A glutamate on a helix of the target, a MIP18 family-like domain-containing protein from Candidatus Micrarchaeota, stood out in the binding site: the starting antibody Fv reached it with hydrogen bonds from two heavy-chain loops. Every structure and every effect on binding described here came from computation, not measurement.

Target sequence: MLTKKDVVDVLMGCKDPELDADIVNLGLIYGISIAEGKDVKVTLTMTSAMCPVTSLILADAQLRLEGLPGVGKVELDLVWDPMWNPDMMSDELKYRNT

Starting Fv: VH: EVKLLESGPGLVQPSQTLSLTCTVSGFSLTSRSVSWVRQPPGKGLEWIAAILGNGLIVYNSALKSRLSINRDTSKSQVFLKMNSLQTEDTAIYFCTRMFEIEPEDYWGPGTMVTVSS VL: DIQMTQSPPSLSASLGDKVTITCQASQDIRNNLAWYQQKPGKAPRQLIRYAKYLALGTPSRFSGSGSGRDFSFSISNVASEDIASYYCLQTSFPLTFGAGTKLEIK

This is the structural model for those sequences.
Amino acid sequence: MLTKKDVVDVLMGCKDPELDADIVNLGLIYGISIAEGKDVKVTLTMTSAMCPVTSLILADAQLRLEGLPGVGKVELDLVWDPMWNPDMMSDELKYRNT
Amino acid sequence: EVKLLESGPGLVQPSQTLSLTCTVSGFSLTSRSVSWVRQPPGKGLEWIAAILGNGLIVYNSALKSRLSINRDTSKSQVFLKMNSLQTEDTAIYFCTRMFEIEPEDYWGPGTMVTVSS
Amino acid sequence: DIQMTQSPPSLSASLGDKVTITCQASQDIRNNLAWYQQKPGKAPRQLIRYAKYLALGTPSRFSGSGSGRDFSFSISNVASEDIASYYCLQTSFPLTFGAGTKLEIK
Repeated sequence: MLTKKDVVDVLMGCKDPELDADIVNLGLIYGISIAEGKDVKVTLTMTSAMCPVTSLILADAQLRLEGLPGVGKVELDLVWDPMWNPDMMSDELKYRNT
Repeated sequence: EVKLLESGPGLVQPSQTLSLTCTVSGFSLTSRSVSWVRQPPGKGLEWIAAILGNGLIVYNSALKSRLSINRDTSKSQVFLKMNSLQTEDTAIYFCTRMFEIEPEDYWGPGTMVTVSS
Repeated sequence: DIQMTQSPPSLSASLGDKVTITCQASQDIRNNLAWYQQKPGKAPRQLIRYAKYLALGTPSRFSGSGSGRDFSFSISNVASEDIASYYCLQTSFPLTFGAGTKLEIK
């Protein structure tokens, strides 16, 4: 049975190439649901609605989640409310440059 | 058992459009991604495009202006089209379900496409 | 796009040798790297995933290491069935193969 931790661990492998940080530490993941122990839905956002790499980040996340053992369908729900802001980043990421 | 099988025209002339089909079995196209990879004779591997389980499409940046990928999920088929063929597009074309956490990747046997007059 | 610089382009080894192939990424890719083997006339086959984990059926004499930008793949105790080309692949879209390394046994 898949867990939310399994999903988070996979998403930590997905980077925003412009910010050189994974989408979990960036605070881009708003929610995770798992139906019937296999069907995954991730609610997420991006740092900007005009980002030309948005489709690449979504495709990376989709591919990696499809690789989870026993996973069924994977849905990504891209949302813009609430709008992302830098305070949503993990403390480690916010203060990495002192 | 997961299987992928490519089919295509074999010989095509320059400037024509390549149409390739990947027929899959053992998994649903709505649950897993399929990629196309090509290899010119005697040369290395080049990833071309993918269509993901949720329908997202990604192309090789250098080729994307000539590429179109789509699928018919009810027939378990993925289609690749490449416009404006040139002789350097001569290659073996593979479809593949590559790179999973577990257990292994799956590749078709490949189909040779020769672009020549 | 992420570029992969693979070296050497070819290698000649004796049976029982240890050989090492390297790939360098143009930017930090963490552990998002796989190694593939392709025997003549065959489709490629994944040997190593996430830089260091053996794929199903990969003999233990194969190994991978590295993270970030610099990655290595080694074959210890090279055998005649190892005659093949080897490719690294960075696994963030758009996907990018290294140029390949042809291994020959002398």

Binder residues carry H: for the heavy chain or L: for the light chain and are numbered sequentially along each, not by an antibody scheme. Target residues have no prefix. The glutamate was E66, and its helical neighbours included A59, D60, Q62, L63 and R64. Each mutant was built on the best design up to that point, called the parent, and compared with it.

## Mutant 1

Introducing H:S33→N, L:S92→G and L:P94→L was predicted to lower binding sharply. In the parent, H:S33 in CDR-H1 hydrogen-bonded to E66 through backbone and side chain. In CDR-L3, L:S92 hydrogen-bonded to R64 and L:P94 rested against L56. The mutant could not be placed reliably on the target. Both loops may have been disturbed, but no single replacement could be blamed.

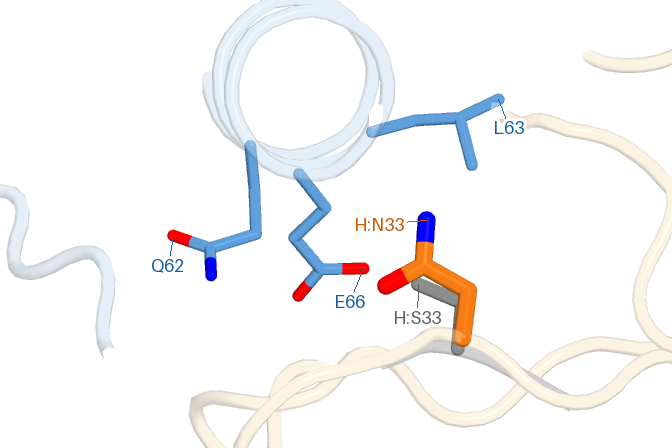
H:S33→N near target Q62, L63 and E66, laid onto the parent's pose, with the old side chain gray, the new one orange and target residues blue. Throughout, dashed lines are the polar contacts of just the one model drawn; only those that persist from model to model count as bonds in the text.

## Mutant 2

If tested, H:R32→P was expected to come out far behind the parent. The CDR-H1 arginine had hydrogen-bonded to the backbone of V71, in a target loop, and with proline no dependable pose emerged. Proline cannot donate that bond, and its ring may also have strained the backbone beside H:S33.

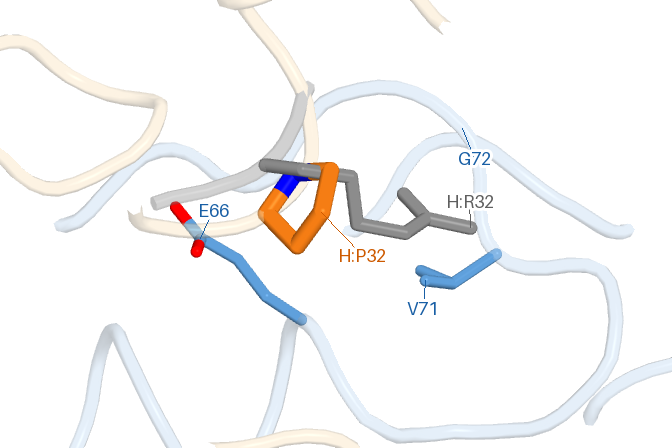
H:R32→P laid onto the parent's pose, with target E66, V71 and G72.

## Mutant 3

Edited by L:F93→Y, the binder was predicted to bind less strongly. The CDR-L3 phenylalanine had lain against A59, D60 and L63 while its backbone hydrogen-bonded to D60. The mutant docked differently, with the tyrosine against P52. The original spot probably offered the added hydroxyl too little room or no polar partner.

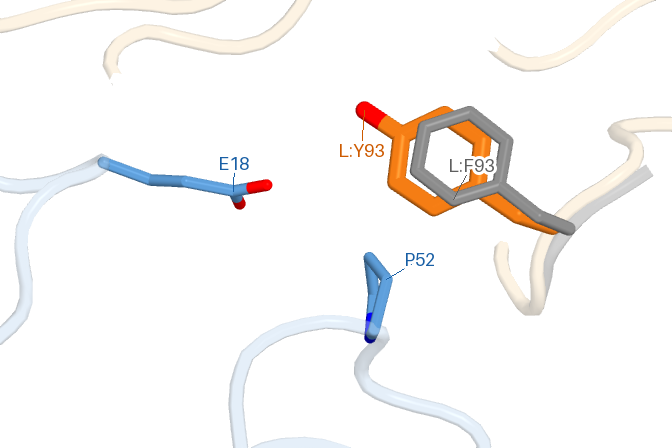
L:F93→Y with target E18 and P52, the parent laid onto the new pose.

## Mutant 4

Carrying H:N54→R, the binder was expected to attach far less firmly. The CDR-H2 asparagine had both leaned on Q62 and hydrogen-bonded to it, whereas the mutant's placement was uncertain. Arginine also donates hydrogen bonds, but it was probably too long to reproduce a close pairing of two amides.

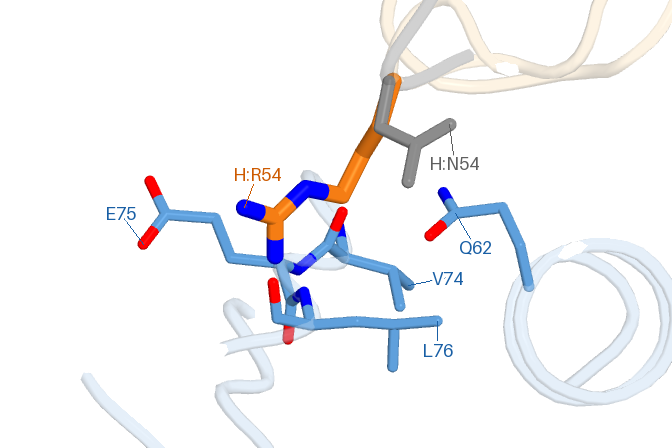
H:N54→R laid onto the parent's pose, with target Q62, V74, E75 and L76.

## Mutant 5

Introducing H:E100→V was predicted to raise binding. The CDR-H3 glutamate had made no consistent contact with the target, while valine brushed L63 and R64. So light a touch explained little alone, but shedding an unpaired charge beside the leucine may have made this surface easier to bury. This mutant became the parent.

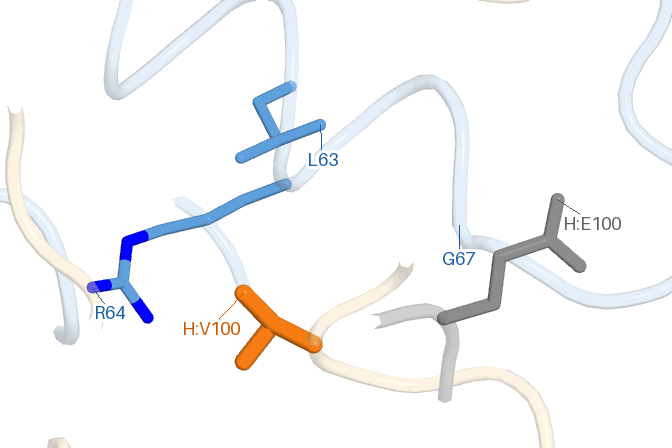
H:E100→V with target L63, R64 and G67.

## Mutant 6

In a test, H:G53→Y was expected to finish well behind the parent. This CDR-H2 glycine had hydrogen-bonded to E66 through its backbone, and the mutant found no credible pose. Having no side chain probably let the loop approach the glutamate closely, in a way that a bulky ring would obstruct.

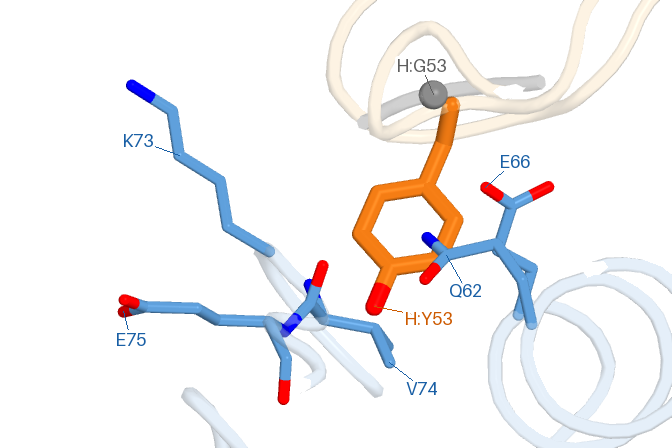
H:G53→Y laid onto the parent's pose, with target Q62, E66 and K73 to E75.

## Mutant 7

With H:V58→M, the binder was predicted to bind much less strongly. The CDR-H2 valine had only grazed L56 and A59, and methionine pressed against both. However, the pose shifted, L:F93 lost its backbone hydrogen bond to D60, and L:P94 left L56. The longer side chain seemed to gain its contact by displacing CDR-L3.

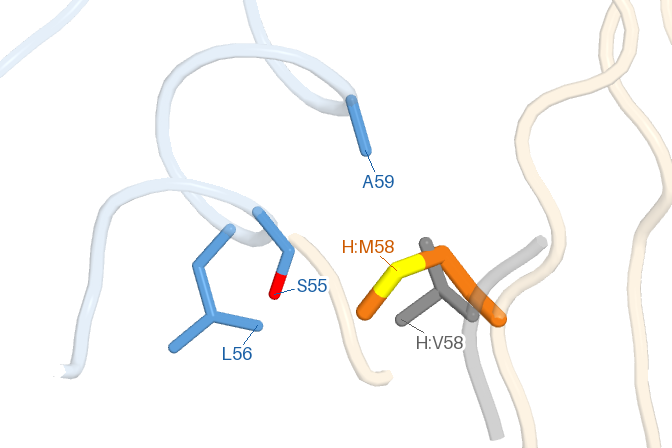
H:V58→M with target S55, L56 and A59.

## Mutant 8

Carrying H:L52→G, the binder was expected to hold the target far less firmly. The CDR-H2 leucine had covered A59 and Q62 on the helix, and without it no trustworthy pose was found. Glycine presumably removed that nonpolar cover and, next to H:G53, left the loop too flexible.

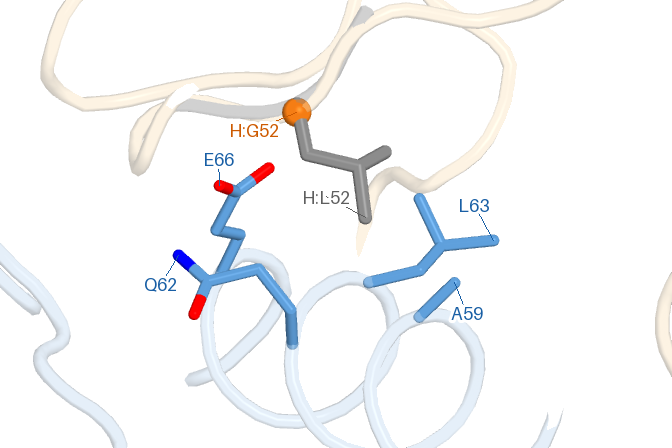
H:L52→G laid onto the parent's pose, with target A59, Q62, L63 and E66.

## Mutant 9

Introducing H:S33→Y, L:S92→N and L:F93→Y was predicted to lower binding. The original residues had engaged E66, R64 and the A59/D60/L63 patch, respectively. In a different pose, H:Y33 skimmed E18, L:N92 hydrogen-bonded to S48 and lay against M50, and L:Y93 hydrogen-bonded to E18 and met P52. The new bonds apparently did not repay the lost ones. L:F93→Y alone had also moved the binder toward P52, so it may have contributed here.

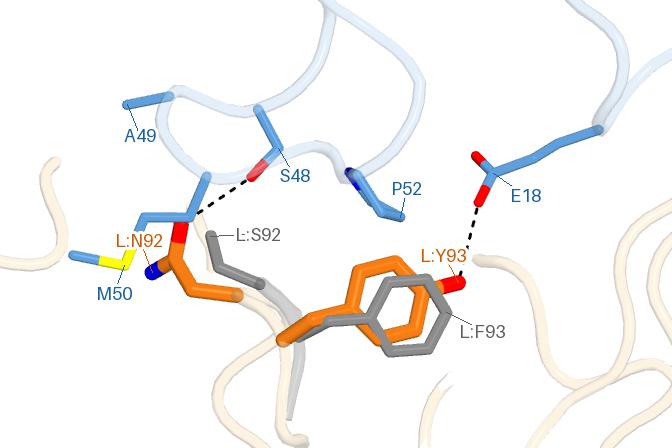
L:F93→Y and L:S92→N with target E18, S48, M50 and P52, the parent laid onto the new pose.

## Mutant 10

If tested, H:G53→D was expected to trail the parent. The backbone hydrogen bond to E66 disappeared as the binder settled elsewhere, with the aspartate against P17 and E18 and a backbone-to-backbone hydrogen bond to P17. Repulsion from E66 was plausible, but uncharged tyrosine had also been disfavored here, so lack of room was the simpler shared explanation.

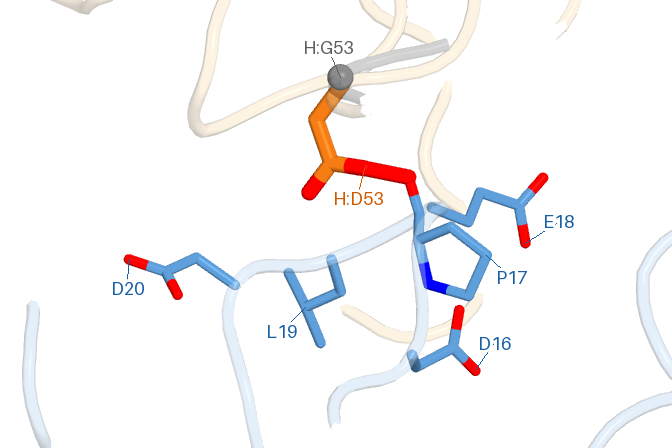
H:G53→D with target D16 to D20, the parent laid onto the new pose.

## Mutant 11

Edited by H:S31→R, the binder was predicted to bind about as strongly as before. The CDR-H1 serine had lightly touched E66, G72 and K73. Arginine rested against G72 but brought its positive charge close to K38, and H:I101 lost contact with V10. Gains and costs seemed to cancel, and the replacement was not kept.

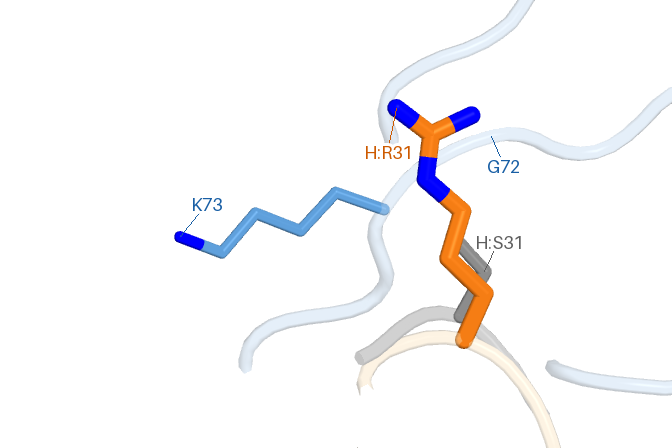
H:S31→R with target G72 and K73.

## Mutant 12

Carrying H:R32→T, the binder was expected to attach much less firmly. In this parent the arginine hydrogen-bonded to the backbone of V71 and G72, while threonine merely grazed E66. H:I101 and H:E102 also left G67, the latter meeting P69 instead. Since threonine lacks proline's backbone restrictions, the two results together pointed to the arginine side chain itself as important.

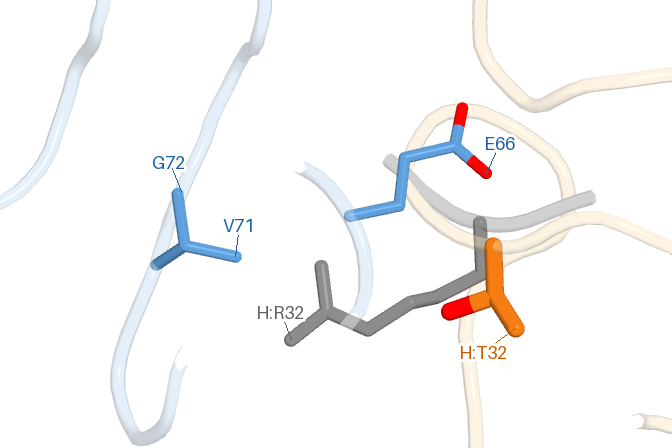
H:R32→T with target E66, V71 and G72.

## Mutant 13

Introducing L:P94→W was predicted to cut binding steeply. The CDR-L3 proline had sat against L56, but the mutant took another pose in which tryptophan hardly reached M50. The large ring probably did not fit the space, and losing proline may have loosened the loop that presented L:F93.

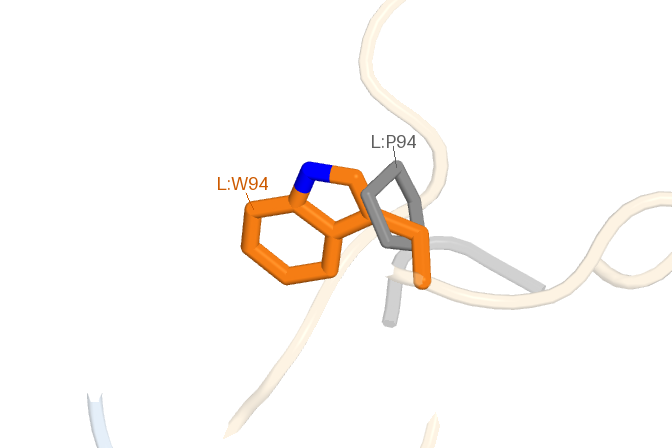
L:P94→W, the parent laid onto the new pose, with no target residue near enough to draw.

## Mutant 14

Tested together, H:S31→N, H:I101→E and L:A55→S were expected to come out ahead of the parent. H:N31 settled against G72, which serine had only brushed. In CDR-H3, H:E101 kept the isoleucine's contacts with V10 and G67 but not with R64, and it showed no salt bridge. Position L:55, in CDR-L2, had no lasting target contact before or after. These contacts did not clearly explain the gain or single out a replacement. All three passed into the new parent.

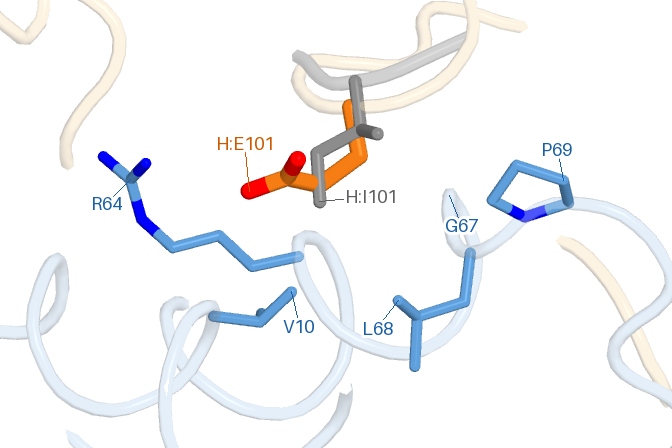
H:I101→E with target V10, R64, G67, L68 and P69.

## Mutant 15

With L:S92→M, the binder was predicted to bind roughly as well as the parent. By now the serine made only glancing contact with D60 and R64. Methionine just reached D60, and H:L52 lost touch with L63. This side chain apparently contributed little in this parent, and serine stayed.

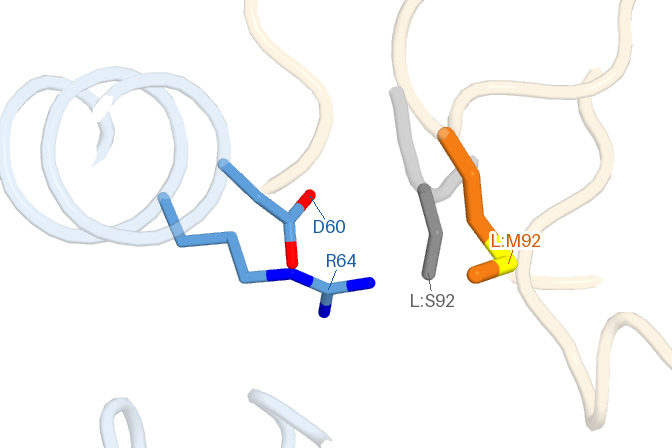
L:S92→M with target D60 and R64.

## Mutant 16

Carrying H:F99→S, the binder was expected to attach more firmly. The CDR-H3 phenylalanine had lain against E66 and G67, whereas serine made no persistent target contact. Meanwhile, H:R32 gained a hydrogen bond to the backbone of E66. Removing the ring may have cleared the arginine's path, trading nonpolar contact for a better-suited polar one. This mutant became the parent.

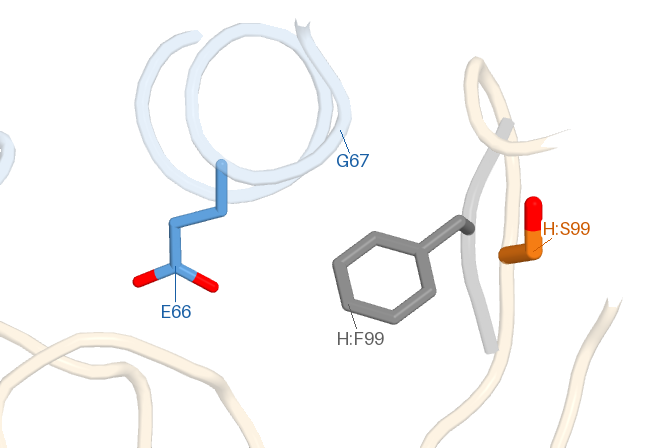
H:F99→S with target E66 and G67.

## Mutant 17

Introducing H:R32→V was predicted to lower binding. The arginine now hydrogen-bonded to the backbone of E66, V71 and G72. Valine only skimmed E66, and H:N31 lost its contact with G72. Like proline and threonine, it lacked the long reach and guanidinium group that presumably served these backbone carbonyls.

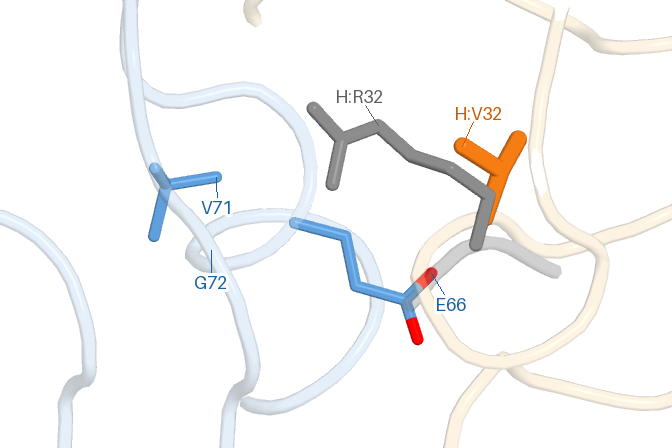
H:R32→V with target E66, V71 and G72.

## Mutant 18

If tested, H:N31→S, H:E102→W and L:N32→T were expected to fall behind the parent. The restored serine only brushed E66, G72 and K73, and CDR-H3 position H:102 traded G67 for P69. In CDR-L1, threonine touched R64 without the asparagine's hydrogen bond. H:E101 gained a salt bridge to R64, but H:R32 lost its bond to the E66 backbone and L:R30 came near the like-charged K15. The losses seemed to outweigh the salt bridge, though the replacements could not be judged separately.

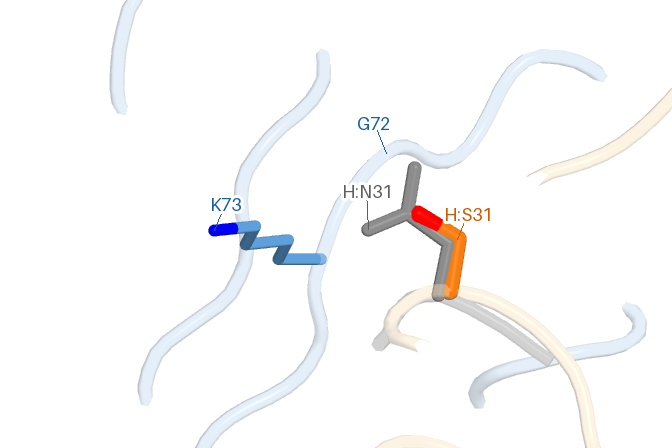
H:N31→S with target G72 and K73.

## The final design

Mutant 16 was the best overall, with a confidently modelled interface and predicted binding far above that of the starting Fv. It carried H:S31→N, H:F99→S, H:E100→V, H:I101→E and L:A55→S.

Final Fv: VH: EVKLLESGPGLVQPSQTLSLTCTVSGFSLTNRSVSWVRQPPGKGLEWIAAILGNGLIVYNSALKSRLSINRDTSKSQVFLKMNSLQTEDTAIYFCTRMSVEEPEDYWGPGTMVTVSS VL: DIQMTQSPPSLSASLGDKVTITCQASQDIRNNLAWYQQKPGKAPRQLIRYAKYLSLGTPSRFSGSGSGRDFSFSISNVASEDIASYYCLQTSFPLTFGAGTKLEIK

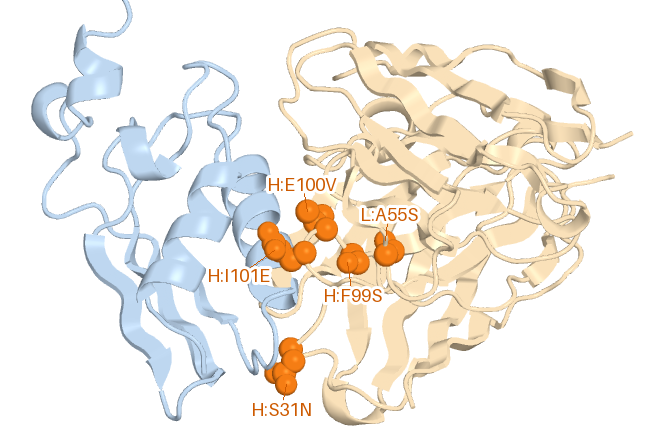
The whole final complex, with the target pale blue, the binder pale orange and the side chains that differ from the start as orange spheres.

## What the predictions favored

Around E66, the predictions favored arginine at H:32 to bond to the backbone of E66, V71 and G72, and glycine at H:53 to approach the glutamate closely. H:S33 also bonded to E66, although it was never varied alone.

Along the helix, they favored leucine at H:52 over A59, Q62 and L63, a short amide at H:54 against Q62, phenylalanine at L:93 on A59, D60 and L63, and compact proline at L:94 against L56. R64 was held by L:N32 and the backbone of L:T91, contacts never tested in isolation.

In CDR-H3, they preferred a small residue at H:99 and nonpolar valine over glutamate at H:100, beside L63 and R64. H:N31, H:E101 and L:S55 were supported only as a group, while H:31 and L:92 each tolerated a longer side chain.

They argued against shortening H:R32, stripping H:L52, or enlarging H:G53, H:N54, H:V58, L:F93 or L:P94. New contacts did not improve predicted binding when they came with a displaced pose.